# Interface edits to a minibinder for ribosomal protein uS7

The target is small ribosomal subunit protein uS7 from Roseiflexus castenholzii.

Target sequence: MPRRGTIERRIPPPDPRYNSVLVQQFINKVMQRGKKSIAEKIVYQAFDLAAERLKKPAMEIFETAIRNAGPVIEVKPRRVGGATYQVPVEVKSDRRQSLAMRWLLMSARARSGKPMYERLAAELIDAYNNTGATIKRKEDVQRMAEANRAFSHYGRF

Starting binder: GIEDMTPEELVAEQRRLLRAARASDSREEVKELIMGLQAAGAELLERSDDVDLRGQSVEIYEDARDFLRERYGGQ

Here is the predicted structure of the unmutated complex.
Amino acid sequence: MPRRGTIERRIPPPDPRYNSVLVQQFINKVMQRGKKSIAEKIVYQAFDLAAERLKKPAMEIFETAIRNAGPVIEVKPRRVGGATYQVPVEVKSDRRQSLAMRWLLMSARARSGKPMYERLAAELIDAYNNTGATIKRKEDVQRMAEANRAFSHYGRF
Amino acid sequence: GIEDMTPEELVAEQRRLLRAARASDSREEVKELIMGLQAAGAELLERSDDVDLRGQSVEIYEDARDFLRERYGGQ
């Protein structure tokens, strides 16, 4: 039982097609202005297209793309002795998934010249293959965090 | 402050701070300069969709790591 905050941000019901909480969470992030049926259509069309192109089950593609796109380490600001500096911290599983979904959508939306479902499919395929803009952002976040770890070691900050 | 800088200005600020750190003989001054470099890079990474600028920022971070390792990391 949560002590405080919003209960509505817990685990959503699974999606109607794959019976997956993860897919439903992704649909919810795609959704704009409460138009859930449009978001579902976009996601399912993207899944169908990606599966057709890779000759693999859609759920394998999606789960692998999310796993590849989620950072395991990131920097967070920490206040110590009145100073604020950037500290590398482990990224927990639920935040890894949330970041991966956010970056997949950002990267897909940044593509041009195609309907959204095609852009999303292309980004999912790239992330599945461990390449593309989403993966590049994950790599940049992790490289920055790793460099920050070394600053503490060598810099004696 | 850095919150008002453009992504291009944030990268330029990182480069300026690293140059100053390399030129300094003061460990305390180097510490302050590198902390500023870290803050500018984190701000850029949070705000920018520009792949090239983000990549440059990460490279500057790694150059700063290598500089600190060479100057202070031998013992």

All structures and outcomes here are computed predictions, and none has been checked by experiment.

## Step 1: alanine 42 to leucine, leucine 45 to lysine, alanine 64 to tyrosine

On the binder's second helix, Ala42 touches target Gln86, while Leu45 rests against target Val141 and Met144 and makes a backbone hydrogen bond to Arg137. Ala64, on its third helix, touches target Phe151.

Comment on these edits: they seem to hurt predicted binding badly, so the starting design remains the parent, the best design so far. Tyr64 gains a hydrogen bond to target Asn148, but Leu42 and Lys45 hardly reach the target. A charge on the nonpolar patch is a plausible culprit, though no edit is isolated.

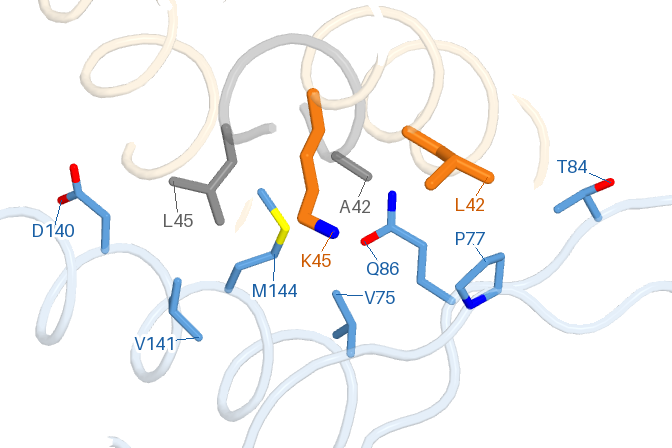
Leucine 45 to lysine and alanine 42 to leucine near target Gln86, Val141 and Met144, with old side chains gray, new ones orange and target residues blue. Only one of the repeated predictions is pictured each time, with dashes for its possible hydrogen bonds; some don't hold up in repeat predictions, and the text doesn't count them.

## Step 2: leucine 45 to aspartate

Binder Leu45, which covers target Val141 and Met144, now changes alone. The edit probably impairs binding in the model, and the parent stays.

Asp45 holds no lasting contact, and binder Arg54 loses its salt bridge to target Asp140. A short, charged side chain likely cannot replace leucine's hydrophobic packing, which would also fit the lysine result.

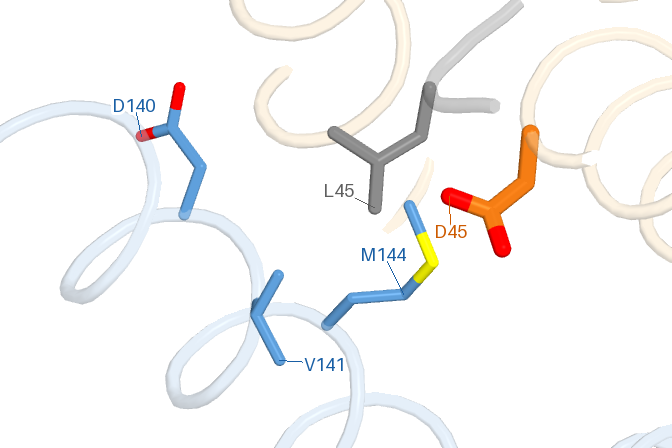
Leucine 45 to aspartate, with target Asp140, Val141 and Met144.

## Step 3: arginine 54 to glutamate, glycine 55 to asparagine

On the binder's third helix, Arg54 forms a salt bridge with target Asp140 and lies against the like-charged Arg137. Binder Gly55 only grazes Asp140. In this variant, predicted binding is far weaker than in the parent, and both edits are dropped.

Asn55 hydrogen-bonds to target Asp140 and touches Lys136. Glu54 pairs with target Arg137 but sits near the negative Asp140, and binder Asp49 loses its own bridge to Arg137. The charge reversal may disrupt a network worth more than the new contacts.

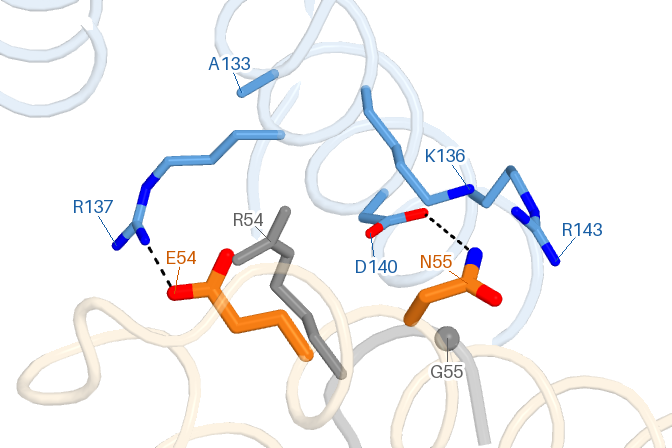
Arginine 54 to glutamate and glycine 55 to asparagine, with target Lys136, Arg137 and Asp140.

## Step 4: serine 48 to alanine, valine 51 to leucine, arginine 65 to asparagine

Binder loop residue Ser48 skims target Arg137. On the third helix, Val51 touches target Lys136, and Arg65 lies across target Ala150 and Phe151. Consider this trio, which tends to worsen modelled binding and is not kept.

Ala48 and Leu51 keep the old contacts. Asn65 shifts to target Ala147, hydrogen-bonding to its backbone, and binder Tyr61 leaves target Phe151. Reduced cover of that ring may explain the decline.

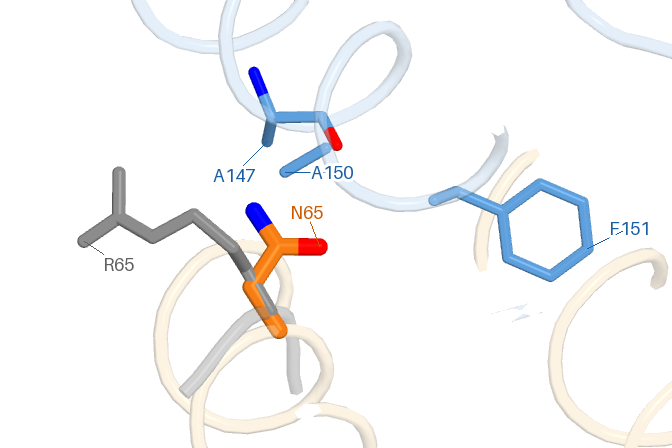
Arginine 65 to asparagine, with target Ala147, Ala150 and Phe151.

## Step 5: arginine 54 to lysine, arginine 69 to glutamine

Binder Arg54 bridges to target Asp140, and Arg69, late in the third helix, leans on target Tyr154. Comment on the pair: it seems to hurt predicted binding severely, and the parent stands.

Gln69 still touches Tyr154. Lys54 loses the bridge and the packing yet stays near the positive target Arg137. This suggests that position 54 needs arginine's reach and broad guanidinium group as well as its charge, although neither edit is tested alone.

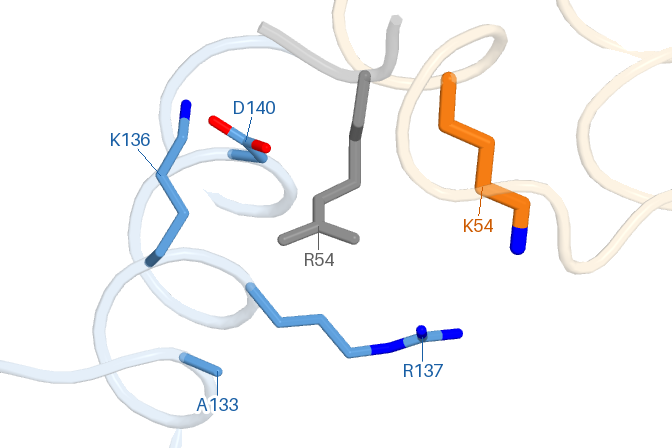
Arginine 54 to lysine, with target Arg137 and Asp140.

## Step 6: alanine 39 to asparagine, valine 51 to glutamine

Ala39, on the binder's second helix, has no stable partner, and Val51 touches target Lys136. Together the edits probably improve binding in the model, and this variant becomes the parent.

Asn39 reaches a target strand, hydrogen-bonding to Gln86 and the backbone of Thr84. Gln51 stays on Lys136, while binder Arg27 loses a hydrogen bond to the backbone of target Tyr154. The new strand contacts are a likely benefit, but the credit cannot be divided.

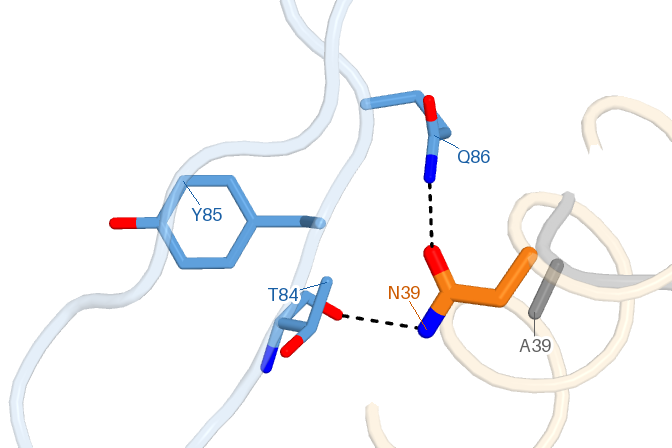
Alanine 39 to asparagine, with target Thr84, Tyr85 and Gln86.

## Step 7: lysine 31 to valine, arginine 69 to alanine

Lys31, early in the binder's second helix, touches target Phe157, and Arg69 touches target Tyr154. In this variant, binding is predicted to be about as strong as in the parent, which is retained.

Val31 meets target Gly155 and Phe157, Ala69 still reaches Tyr154, and binder Arg27 regains its hydrogen bond. Neither lost charge appears essential.

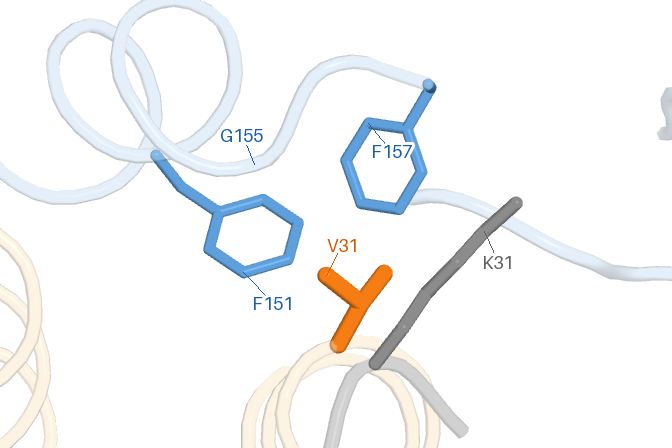
Lysine 31 to valine, with target Phe151, Gly155 and Phe157.

## Step 8: glutamine 38 to histidine

Gln38, midway along the binder's second helix, touches target Gln86 and Phe151 and hydrogen-bonds to Asn148. Consider histidine here, which tends to improve computed binding and is carried forward.

His38 keeps those interactions and also presses against Asn148. A flat ring probably fills this space better than a flexible amide, even though binder Tyr61 and Ala64 lose contact with target Phe151.

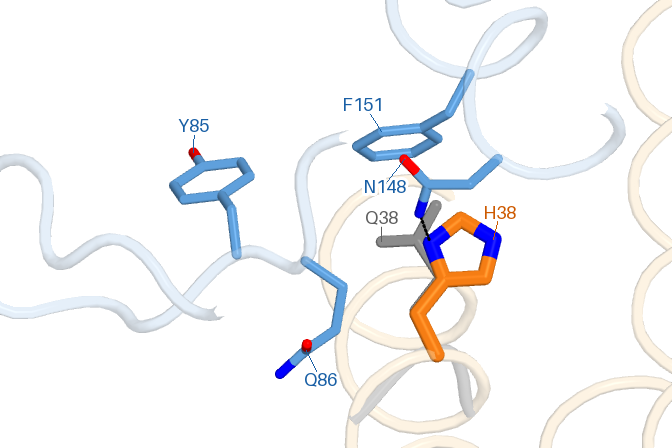
Glutamine 38 to histidine, with target Gln86, Asn148 and Phe151.

## Step 9: alanine 42 to glycine

Binder Ala42 sits against target Gln86. Comment on removing its methyl group: this seems to hurt predicted binding greatly, so alanine stays.

Gly42 scarcely meets Gln86, and binder Leu45 loses both its backbone hydrogen bond to target Arg137 and its contact with Val141. Glycine probably costs packing and loosens the helix. With leucine also faring poorly among the edits of step 1, alanine may be the size that fits.

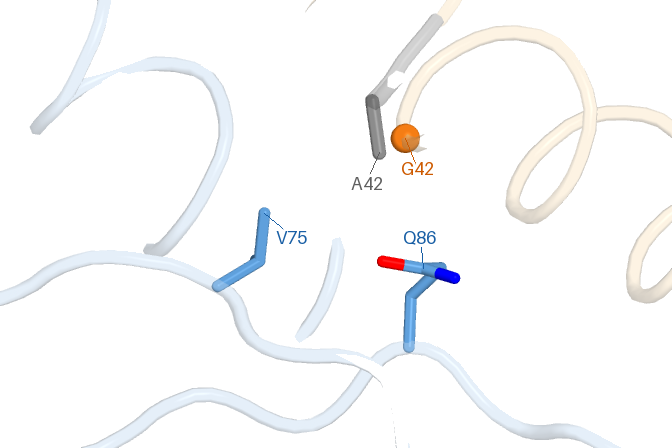
Alanine 42 to glycine, with target Val75 and Gln86.

## Step 10: leucine 68 to methionine

Leu68, on the binder's third helix, rests on target Phe151. The edit probably makes no difference to modelled binding, and the parent is unchanged.

Met68 keeps Phe151 and adds target Tyr154, while binder Lys31 slips off target Tyr85. Either hydrophobic side chain seems adequate for this aromatic surface.

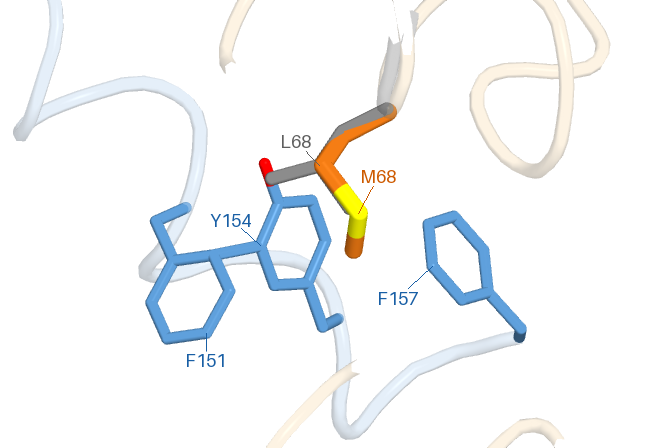
Leucine 68 to methionine, with target Phe151, Tyr154 and Phe157.

## Step 11: alanine 64 to glutamine, arginine 69 to lysine

In the parent, Ala64 has no persistent contact and Arg69 touches target Tyr154. In the variant, expected binding is about as strong as before, and neither edit is kept.

Gln64 hydrogen-bonds to the backbone of target Ala147, and Lys69 stays on Tyr154. Binder Asn39 loses its packing against target Thr84. The new bond may merely repay the cost of taking polar groups out of water.

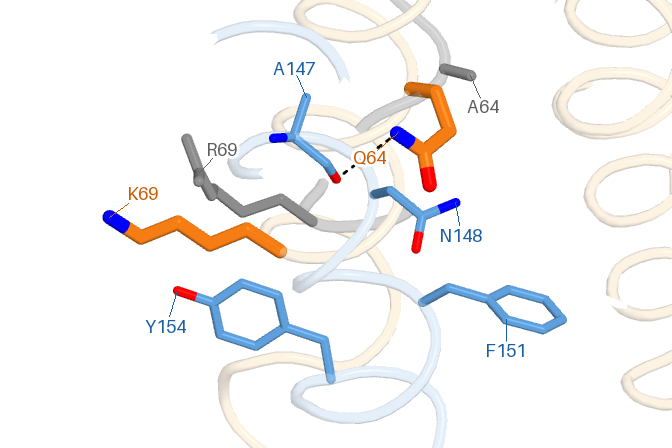
Arginine 69 to lysine and alanine 64 to glutamine, with target Ala147, Phe151 and Tyr154.

## Step 12: lysine 31 to tyrosine, methionine 35 to glutamine, glutamate 59 to leucine

On the binder's second helix, Lys31 touches target Tyr85, Phe151 and Phe157, and Met35 lies along target Ala83, Thr84 and Tyr85. Glu59, on the third, grazes target Arg143. Consider this set, which tends to leave predicted binding alone and is not adopted.

Tyr31 spreads over target Phe151, Tyr154, Gly155 and Arg156, hydrogen-bonding to the Tyr154 backbone. Gln35 touches target Tyr85 and Phe151, and Leu59 remains marginal. Gains near the target's tail may offset losses on its strand.

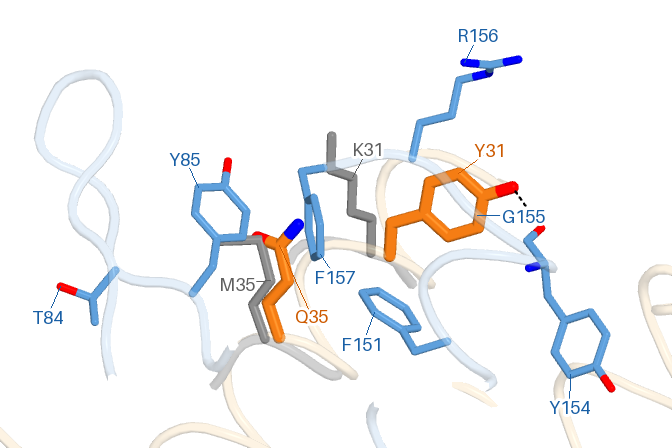
Lysine 31 to tyrosine and methionine 35 to glutamine, with target Tyr85, Phe151, Tyr154 and Phe157.

## Step 13: arginine 27 to proline, glutamate 28 to aspartate, asparagine 39 to alanine

At the start of the binder's second helix, Arg27 touches target Phe157 and Glu28 has no regular partner. Asn39 hydrogen-bonds to target Thr84 and Gln86. These edits probably impair binding in the model and are discarded.

Neither Pro27 nor Asp28 holds a contact, and Ala39 gives up both hydrogen bonds. This agrees with a useful role for Asn39, though the other edits may share the blame.

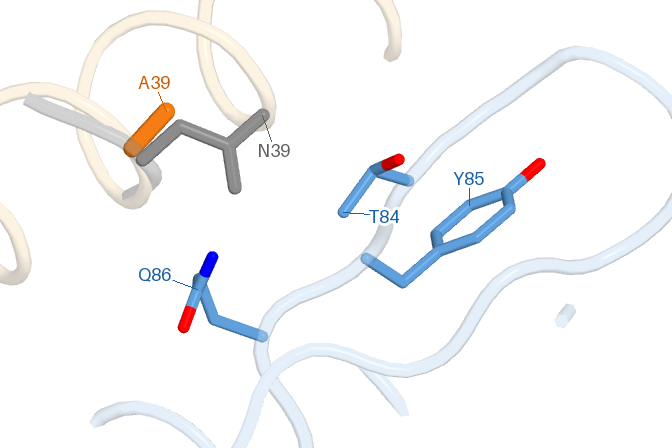
Asparagine 39 to alanine, with target Thr84, Tyr85 and Gln86.

## Step 14: glutamate 59 to glutamine, tyrosine 61 to methionine, glycine 73 to tyrosine

On the binder's third helix, Glu59 skims target Arg143 and Tyr61 covers target Met144 and Ala147. Gly73, in the following loop, brushes target Tyr154. Comment on the three edits: they seem not to matter for computed binding, so the parent stays.

Gln59 remains peripheral, Met61 keeps only Met144, and Tyr73 settles against Tyr154. Binder His38 trades target Gln86 for Ala147. The ring at position 61 appears dispensable, unless other contacts compensate.

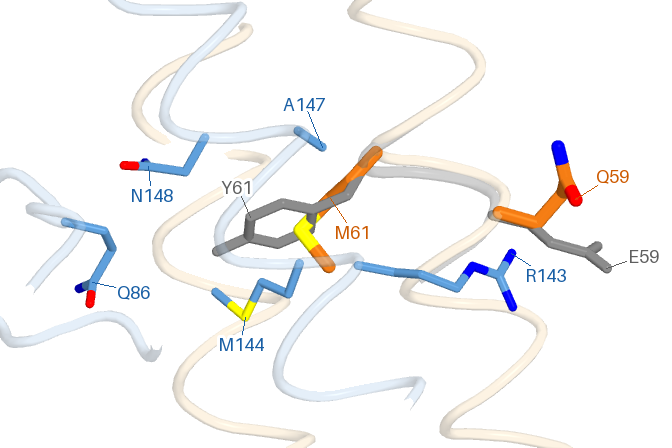
Tyrosine 61 to methionine and glutamate 59 to glutamine, with target Arg143, Met144 and Ala147.

## Step 15: glutamine 51 to phenylalanine

Gln51, at the start of the binder's third helix, touches target Lys136. In the phenylalanine variant, predicted binding is weaker than in the parent, and glutamine stays.

Phe51 keeps Lys136 and adds target Ala133, so the contacts do not explain the loss. A large nonpolar ring may be poorly suited to this charged edge.

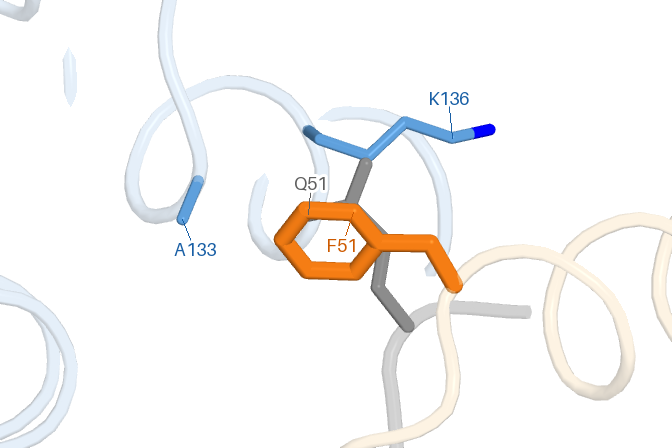
Glutamine 51 to phenylalanine, with target Ala133 and Lys136.

## Step 16: histidine 38 to phenylalanine, glutamate 59 to aspartate, tyrosine 61 to alanine

Binder His38 touches target Gln86, Asn148 and Phe151, hydrogen-bonding to Asn148. Glu59 hardly reaches target Arg143, and Tyr61 covers target Met144 and Ala147. Consider this combination, which tends to improve modelled binding and becomes the parent.

Phe38 gives up the hydrogen bond but nests against target Met144, Ala147, Asn148 and Phe151. Ala61 keeps Met144, and Asp59 forms a salt bridge with Arg143. Binder Leu45 shifts from target Arg137 and Val141 toward Asp140. Shrinking residue 61 may make room for the phenyl ring, though the edits are not separated here.

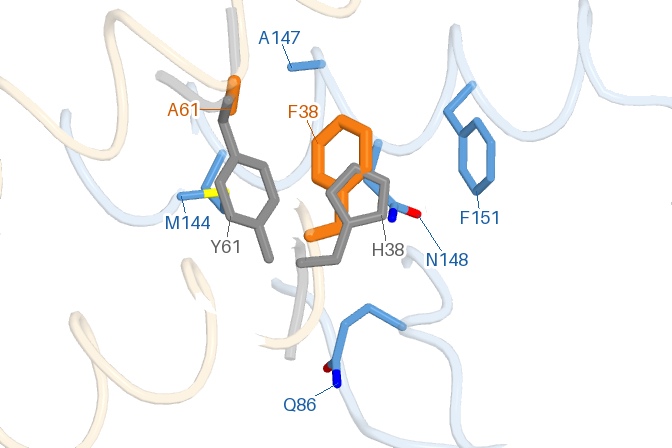
Histidine 38 to phenylalanine and tyrosine 61 to alanine, with target Met144, Ala147, Asn148 and Phe151.

## Step 17: aspartate 59 to alanine

Binder Asp59 pairs with target Arg143. The edit probably makes no difference to predicted binding, and the parent is retained.

Ala59 loses the bridge and finds no other partner. Binder Glu62 also pairs with Arg143, which may make a second bridge redundant. The gain in step 16 therefore likely comes from positions 38 and 61, singly or together.

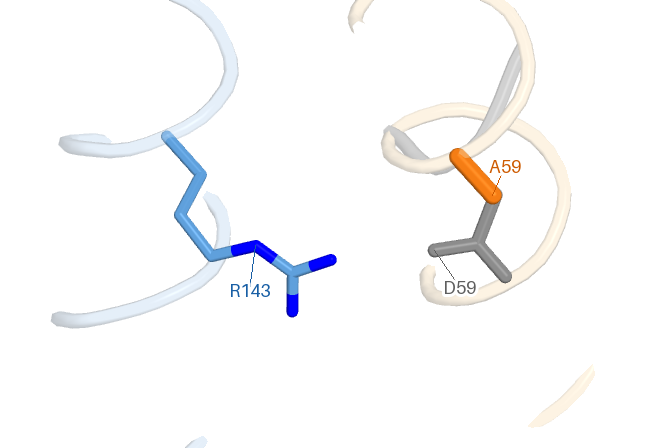
Aspartate 59 to alanine, with target Arg143.

## The resulting design

The best design is the step 16 variant, predicted to bind far better than the start. It differs by Phe38, Asn39, Gln51, Asp59 and Ala61.

Final binder: GIEDMTPEELVAEQRRLLRAARASDSREEVKELIMGLFNAGAELLERSDDQDLRGQSVDIAEDARDFLRERYGGQ

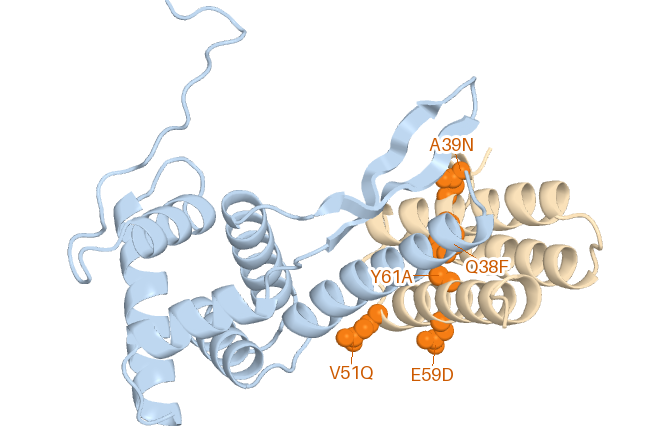
The whole final complex, with the target pale blue, the binder pale orange and side chains that differ from the start as orange spheres.

## What this target wants from a binder

The predictions favor a ring at binder position 38, facing target Asn148 and Phe151, with phenylalanine doing best alongside a small residue at 61. On the same helix as that ring, they favor asparagine at 39 for hydrogen bonds to the target strand, alanine at 42 against target Gln86, and leucine at 45 over target Met144. Arginine is preferred at 54, where it bridges to target Asp140 beside the pairing of binder Asp49 with target Arg137. Keeping arginine at 65 also looks prudent. The evidence for 39, 54, 61 and 65 comes only from combined edits.

Binder positions 31, 59, 68 and 69 appear tolerant, and extra contacts there bring no clear predicted gain. The models argue against a charge at 45, glycine at 42 and phenylalanine at 51, and less directly against lysine or glutamate at 54.